# Design review: an antibody Fv against ribosomal protein uL24

## The starting interface

The target was bacterial uL24, a protein of the large ribosomal subunit, and the binder was an antibody Fv. Nothing was measured in a lab: every structure and outcome here was a computed prediction.

Target sequence: MRRIRKGDAVAVISGAHKGATGKVLEVLVAKNRVRIEGVATVKRHLKPGRDQKVPQGGIIEKFGTIHMSNVLPIDPSTNKPTRVGFKTLEDGRKVRIAKRSGETLAE

Starting design: VH: QITLKESGPTLVKPTQTLTLTCTFSGFSLSTDGVGISWIRQPPGKALEWLALILFNDRKFNNPSLKSRLTVTKDTSKNQVVLTMTNMDPVDTATYYCARQHPVYGLDYWGQGTLVTVSS VL: DIQMTQSPSSLSTSVGDRVTITCRASQGIENDLAWYQQKPGKAPKLLIYEASSLQSGVASRFSGSGSGTDFTFTISSLQPEDVATYFCQQGYYGLYTFGQGTKLEIK

The two are predicted to dock like this:
Amino acid sequence: MRRIRKGDAVAVISGAHKGATGKVLEVLVAKNRVRIEGVATVKRHLKPGRDQKVPQGGIIEKFGTIHMSNVLPIDPSTNKPTRVGFKTLEDGRKVRIAKRSGETLAE
Amino acid sequence: QITLKESGPTLVKPTQTLTLTCTFSGFSLSTDGVGISWIRQPPGKALEWLALILFNDRKFNNPSLKSRLTVTKDTSKNQVVLTMTNMDPVDTATYYCARQHPVYGLDYWGQGTLVTVSS
Amino acid sequence: DIQMTQSPSSLSTSVGDRVTITCRASQGIENDLAWYQQKPGKAPKLLIYEASSLQSGVASRFSGSGSGTDFTFTISSLQPEDVATYFCQQGYYGLYTFGQGTKLEIK
């Protein structure tokens, strides 16, 4: 059961990028890292012909990764970063809950 | 540079409806978790939070004033509008808008506008 | 509603003195407390968020501590420019309340 999922609205609560917010684009489970839209932006210089997606080359922007320990999902009911708990519903599904509010976080 | 500015009437008669506009720059309400709060302060008195509207149009109103308050936004114009019905002399205050950040809270404020309610 | 009670309501002290202002919540709010400075005729300025975290650009003589219900704001060495009214504010559960304020003056 993972605390952070693709599509989550999250806030960076510690580290060099504290205060950044955005949508999770990718979860790198083996590394315990996430990629957040608009956060930890880096520029890459691509030479012409090296990348089929950008055949003319040039400077492109990519979002770096943030360790999961520095990130919390935003509870939509309070608009606050929240610690995550887990609950088993009556139909057997397991869902994430915001620990402060007790509300279910979206899947 | 993040800035916010309140605009609207400075004098309102009792029972009239107040409409205030917050115009902001340097950020967008399309940013996840960001919102605009309205706060007022009667002369010489404490701050009172009024309302919050978030990027996703979610709204929170002070329960003591909830029936009197309406907050709306126009993301394309970088504006948020507060409407407060049935104004009374006790509502005389400086009205502020401020950016609501999910981590930092109310981190940028407008200069405020004094609204006087008198006959 | 969570009520916030500040103490004292006013304070007069000398340049260089240590200033302590307290804020008590009517129920637990974890660390969801902010401190604001308001100079005459000006909008409030955020100094401390999350009870103890210093906002960017705020002088290090300002600090905050506490959790749960009892919170303390401190100015380690009062400067002339610190004459202001100070407010605490909670945002727990998405409803926000301010303390009544503490007016700080120089003798």
């Amino acid at each position: 059961m993972r605390r952070i999922r693709k599509g989550d609205a999250v806030a960076v609560i510690s580290g060099a990028h504290k205060g950044a917010t955005g949508k999770v684009l990718e979860v790198l489970v083996a590394k315990n890292r996430v990629r957040i839209e608009g956060v930890a932006t880096v520029k890459r210089h691509l030479k012409p012909g090296r990348d089929q997606k950008v055949p003319q080359g040039g400077i492109i922007e990519k979002f770096g990764t943030i360790h999961m320990s520095n990130v919390l999902p935003i509870d939509p009911s309070t608009n606050k970063p929240t610690r995550v708990g887990f609950k088993t519903l009556e139909d057997g599904r397991k869902v994430r809950i915001a620990k402060r509010s007790g509300e279910t976080l979206a899947e | 540079q993040i800035t916010l500015k309140e605009s609207g009437p400075t004098l309102v008669k009792p029972t009239q409806t107040l409409t205030l506009t917050c115009t902001f720059s340097g950020f967008s309400l399309s940013t996840d978790g960001v919102g605009i709060s309205w706060i007022r302060q009667p002369p010489g008195k404490a701050l009172e939070w009024l309302a919050l509207i978030l990027f996703n149009d979610r709204k929170f109103n002070n329960p003591s004033l909830k029936s009197r308050l309406t907050v709306t936004k126009d993301t394309s114009k970088n504006q948020v509008v507060l409407t407060m019905t049935n104004m009374d002399p006790v509502d005389t205050a400086t009205y502020y808008c401020a950016r609501q950040h999910p981590v930092y809270g109310l981190d940028y404020w407008g200069q405020g506008t004094l609204v006087t309610v008198s006959s | 509603d969570i009520q916030m009670t500040q103490s004292p309501s006013s304070l007069s002290t000398s340049v260089g003195d240590r200033v302590t202002i307290t804020c008590r919540a009517s129920q637990g709010i974890e660390n969801d407390l902010a401190w604001y400075q308001q100079k005459p005729g000006k909008a409030p300025k955020l100094l401390i968020y999350e009870a103890s975290s210093l906002q960017s650009g705020v002088a290090s003589r300002f600090s905050g501590s506490g959790s749960g219900t009892d919170f303390t704001f401190t100015i380690s060495s009062l400067q002339p420019e610190d004459v202001a009214t100070y407010f605490c504010q909670q945002g727990y559960y998405g409803l926000y309340t301010f303390g009544q304020g503490t007016k700080l003056e120089i003798k």

Binder residues are marked HC (heavy chain) or LC (light chain) and numbered sequentially along each chain.

HC D32 and G33 of CDR-H1 lay against target T21 and N79, respectively, while HC L54, R58 and F60 of CDR-H2 followed the target loop from P76 to N79. In CDR-H3, HC P102 rested on target T21 and I74, and HC H101 and Y104 hydrogen-bonded to the backbone of target G19 and K18. The light chain faced basic residues: LC E30 paired with target R100, LC D32 with K80 and R100, and LC E50 with K18.

Each design made one substitution in the template, meaning the best design up to that point.

## The base of CDR-H3 and the acidic side of CDR-L1

The first design, HC Q100I, replaced a glutamine that had no lasting contact with the target. Owing to this substitution, the predicted complex strengthened greatly, and the design became the template. The isoleucine only grazed target N79, while HC F60 eased away from target S77 and HC V103 from G19. These contacts did not explain the gain; the branched, hydrophobic side chain may have helped to seat CDR-H3.

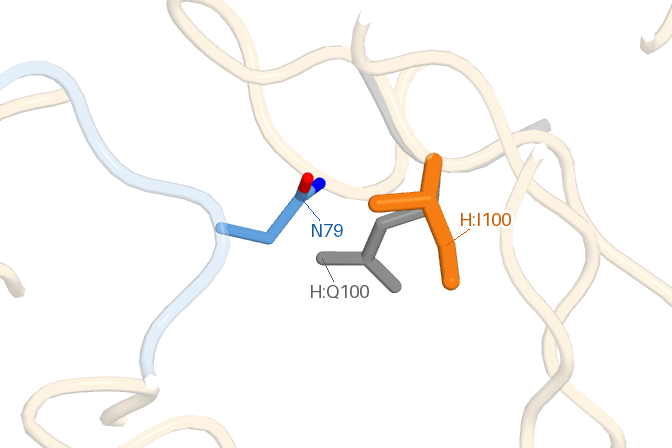
HC Q100I beside target N79, with the old side chain gray, the new one orange and the target blue. Throughout, dashed lines are the polar contacts of just the one model drawn; the text counts only contacts that most of the models share.

LC D32Y replaced the aspartate that formed salt bridges with target K80 and R100. The thing to know about this substitution is that it sharply weakened the modelled interaction, so it was dropped. Tyrosine lay against target K80 without pairing with either charge, suggesting that bulk was a poor exchange for an acid here.

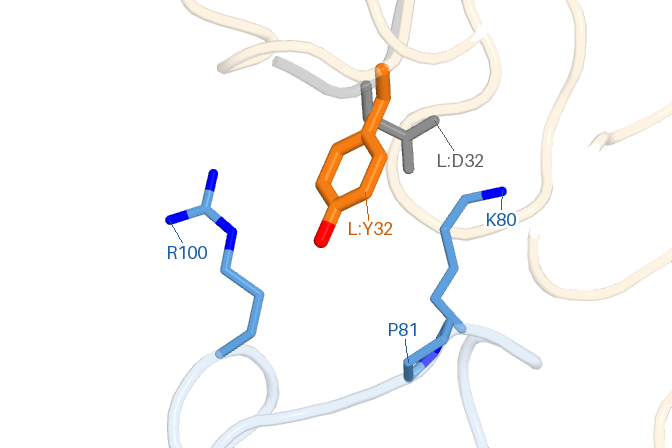
LC D32Y with target K80, P81 and R100.

## The heavy chain along target P76 to N79

HC R58I changed a CDR-H2 arginine that leaned on target P76 and hydrogen-bonded to its backbone. Per the model, it probably lowered affinity a great deal, and the template stood. The binder could not be placed reliably, leaving no new contacts to interpret. Isoleucine lacks arginine's reach, charge and side-chain hydrogen-bond donors, any of which might have mattered.

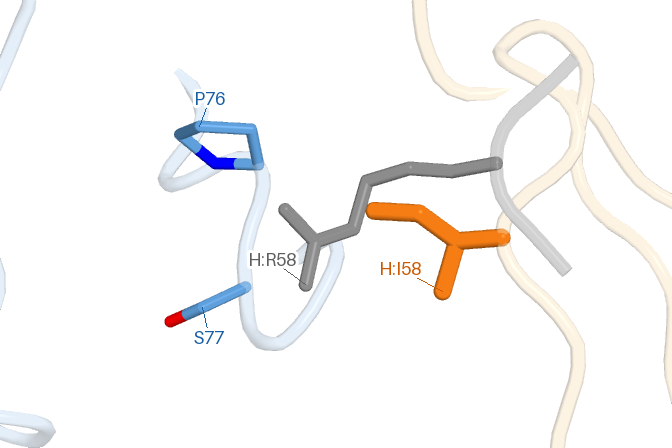
HC R58I with target P76 and S77.

HC G33A added a methyl group to the CDR-H1 glycine whose backbone hydrogen-bonded to target N79. Taken alone, this variant was predicted to bind less tightly than the template and was set aside. Alanine touched target T21, but the bond to N79 disappeared, as did the contacts of HC D32 with target A9, T21 and G22. The methyl may have nudged the loop out of position.

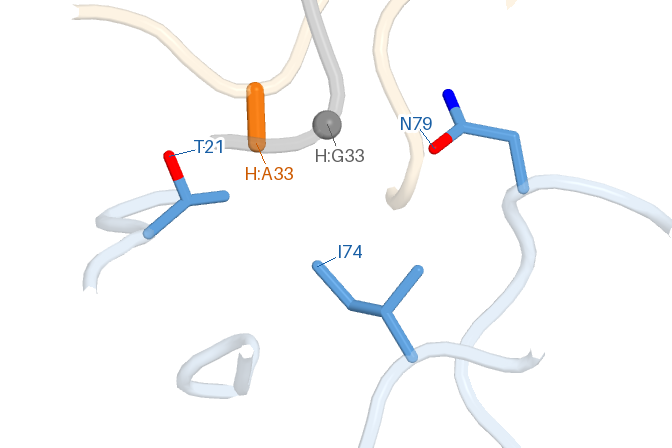
HC G33A with target T21, I74 and N79.

## The light-chain rim and CDR-H1

LC Y93K replaced a CDR-L3 tyrosine that, in this template, only brushed target S77 and T78. Think of it as an upgrade to predicted binding: it joined HC Q100I in the template. Lysine made only glancing contact with target T78 and R100, so the contacts offered no clear reason for the gain.

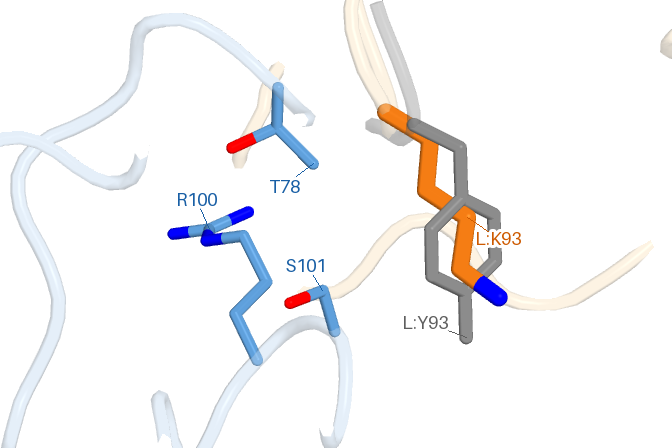
LC Y93K with target T78, R100 and S101.

LC Y49N shortened a framework residue that lay against target K18 and hydrogen-bonded to it. With this substitution, the modelled binder gripped the target about the same, and the template was unchanged. Asparagine made no lasting contact, but HC F60 settled against target S77, HC V103 against G19 and HC Y104 against K18, possibly offsetting the loss.

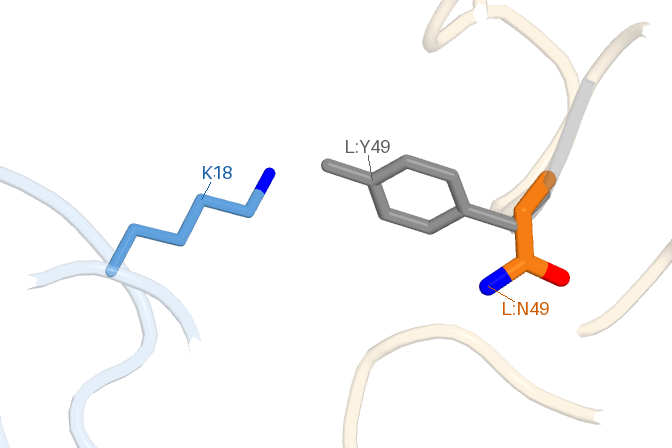
LC Y49N with target K18.

HC G33P returned to the glycine whose backbone bonded to target N79. After this change, the predicted complex stayed about as strong as before, and glycine was retained. Proline preserved the bond, while HC F55 gained contact with target N79, HC R58 with S77 and HC V103 with G19. HC D32 lost the same contacts as in the alanine design, so keeping the N79 bond may have made the difference, although the templates also differed.

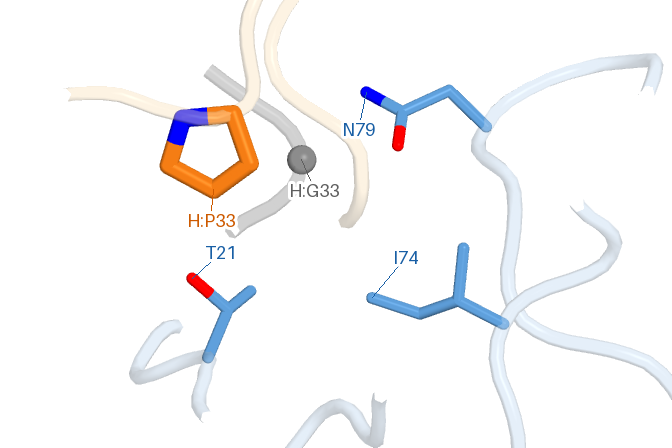
HC G33P with target T21, I74 and N79.

LC G94D put an acid in place of a CDR-L3 glycine that skimmed target T78. The point to remember is that it weakened the predicted interaction and was not kept. Aspartate found no stable partner on the target. The contacts said little about the cause, though the loop may have needed glycine's backbone freedom.

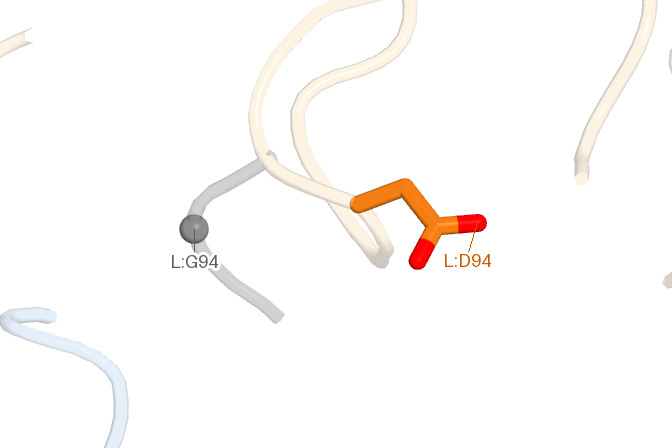
LC G94D, with the old binder laid onto the new pose and no target residue close enough to draw.

## CDR-H2 and CDR-L1 around target P76 to K80

HC R58Y exchanged the arginine bonded to the backbone of target P76 for an aromatic residue. According to the model, affinity probably fell steeply, and arginine stayed. Tyrosine instead rested on target S77 and bonded to its backbone, while HC V103 met target G19 and LC K93 met R100. These additions apparently could not replace arginine's charge or its hold on P76.

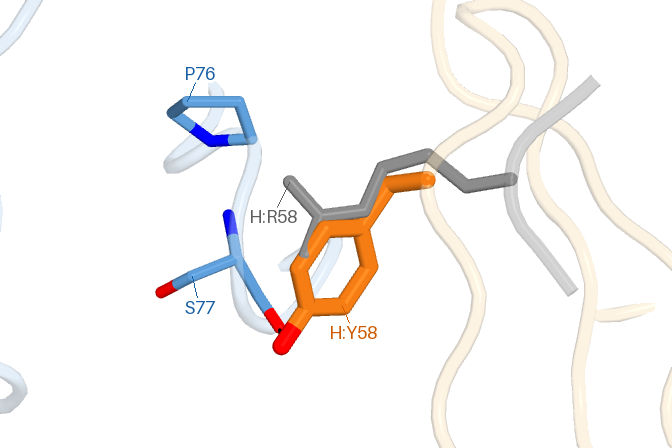
HC R58Y with target P76 and S77.

HC R58Q replaced the same P76-bound arginine with a neutral amide. On its own, this variant was expected to bind far less tightly than the template and was discarded. No dependable pose emerged, but the outcome suggested that merely being able to donate a hydrogen bond was not enough.

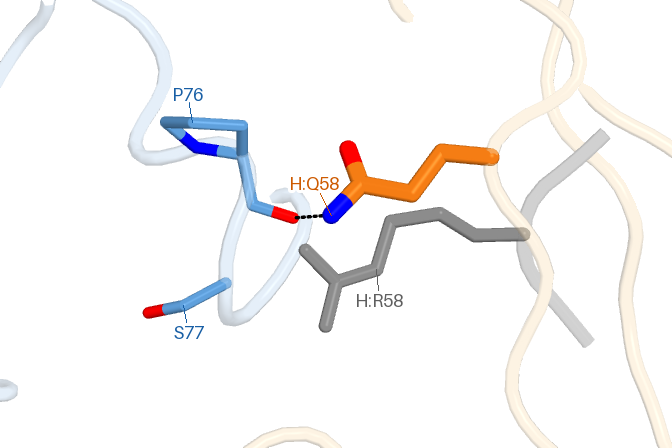
HC R58Q with target P76 and S77.

LC D32Y was tried again, now alongside LC Y93K, removing the aspartate paired with target K80 and R100. It amounted to a downgrade in computed binding, milder than before, and was not adopted. This time tyrosine lay against both basic residues and hydrogen-bonded to target R100, perhaps recovering part of what the salt bridges had supplied.

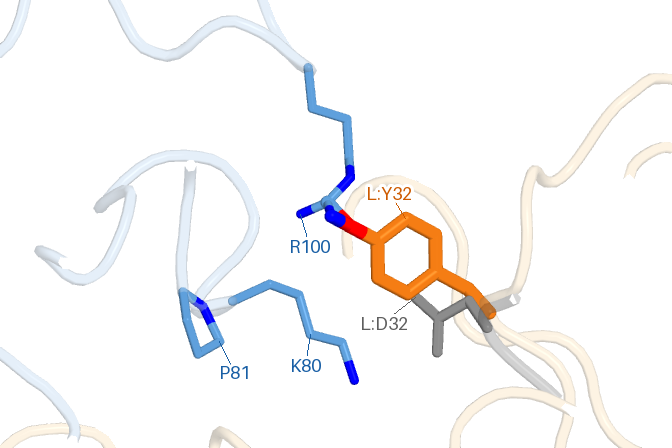
LC D32Y with target K80, P81 and R100.

HC R58S put a short, polar side chain where arginine reached the backbone of target P76. With serine, the binder's predicted grip was far worse, and the template remained. The pose was too uncertain to read. All four replacements were uncharged and lacked the guanidinium group, pointing to a need for arginine's charge, its bonding geometry or both.

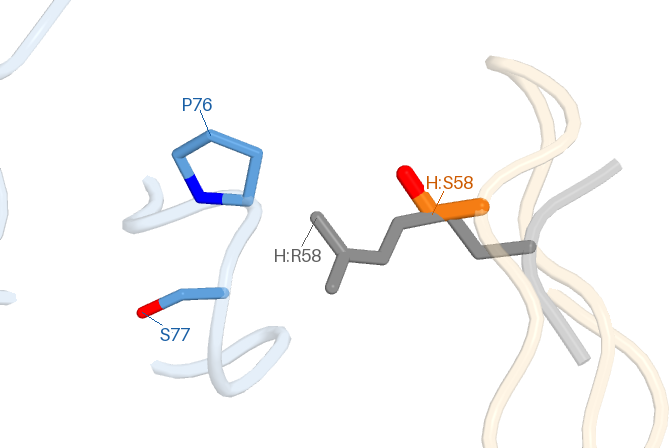
HC R58S with target P76 and S77.

HC F60K replaced a CDR-H2 phenylalanine that scarcely reached target S77. Owing to this substitution, the modelled complex strengthened, and it was carried forward. Lysine hydrogen-bonded to the backbone of target S77, HC N56 bonded to that of P76, HC F55 met target A9, and HC R58 formed a salt bridge with target E103. This closer engagement of CDR-H2 seemingly outweighed losses at HC D32, which gave up contact with target A9 and G22 and a salt bridge with K23.

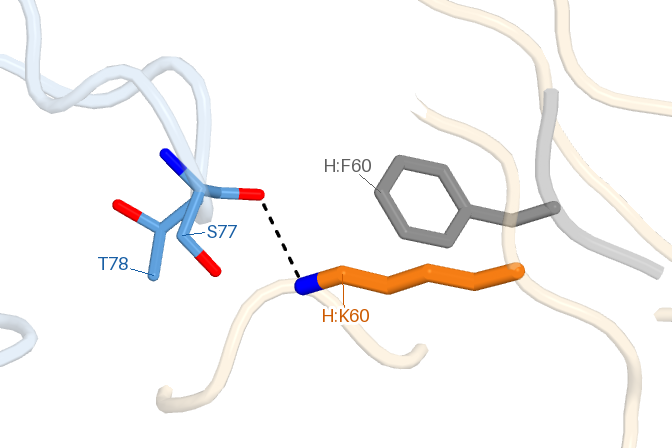
HC F60K with target S77 and T78.

## CDR-H3 against target K18 and G19

HC H101T replaced a histidine that sat against target G19 and bonded to its backbone. The thing to know here is that the predicted interaction was left much as it was, so the template kept histidine. Threonine had no persistent contact, and HC F55 and N56 let go of target A9 and P76. Possibly in compensation, HC D32 regained target A9 and G22, and HC R58 bonded to the P76 backbone again.

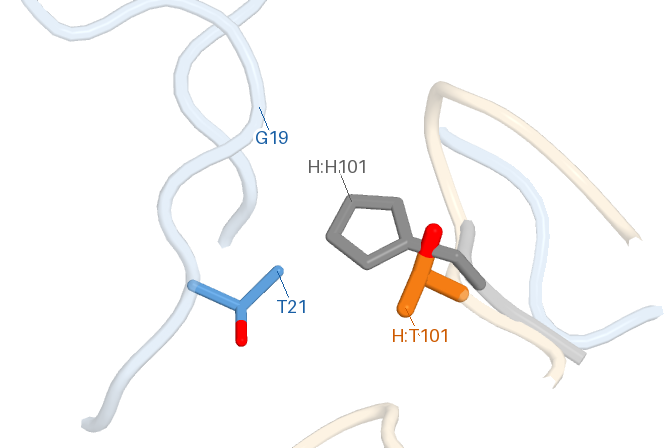
HC H101T with target G19 and T21.

HC Y104P removed a tyrosine that bonded to the backbone of target K18 and lay over G19. Per the model, it probably lowered affinity, and it was left out. Proline did not engage the target, and LC Y49 lost its hydrogen bond to K18, although HC D32 recovered target A9 and G22. The looser hold around K18 was a plausible cause, as was proline's constraint on the loop.

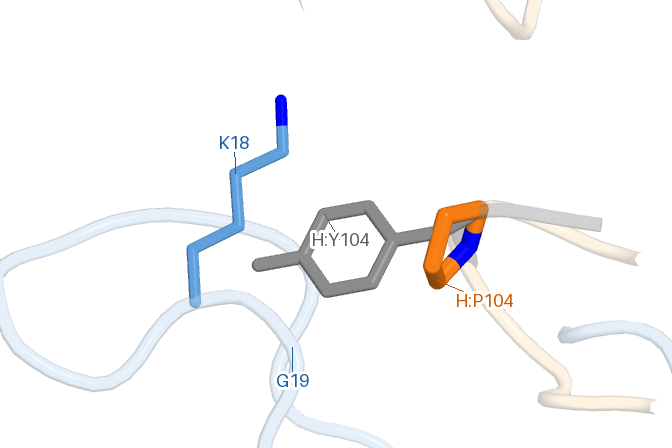
HC Y104P with target K18 and G19.

## The interface as a whole

The best design was HC Q100I + LC Y93K + HC F60K. It was predicted to bind far better than the starting design, with a confidently modelled interface.

Final design: VH: QITLKESGPTLVKPTQTLTLTCTFSGFSLSTDGVGISWIRQPPGKALEWLALILFNDRKKNNPSLKSRLTVTKDTSKNQVVLTMTNMDPVDTATYYCARIHPVYGLDYWGQGTLVTVSS VL: DIQMTQSPSSLSTSVGDRVTITCRASQGIENDLAWYQQKPGKAPKLLIYEASSLQSGVASRFSGSGSGTDFTFTISSLQPEDVATYFCQQGYKGLYTFGQGTKLEIK

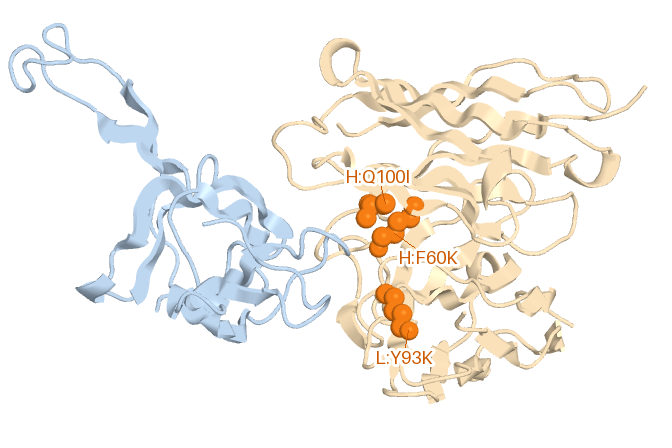
The whole final complex, with the target pale blue, the binder pale orange and the side chains that differ from the start as orange spheres.

The predictions favored long, basic side chains in CDR-H2, with arginine at HC 58 and lysine at HC 60 within reach of target E103 and the backbone of P76 and S77. They also favored an acid at LC 32, facing target K80, and tyrosine at HC 104, over K18 and G19. Isoleucine at HC 100 and lysine at LC 93 were preferred despite little direct contact. HC L54 and P102 kept their nonpolar contacts but were never varied.

HC H101T, LC Y49N and HC G33P were each tolerated without clear benefit. The predictions argued most consistently against neutral replacements for HC R58, and also against tyrosine at LC 32, alanine at HC 33, aspartate at LC 94 and proline at HC 104.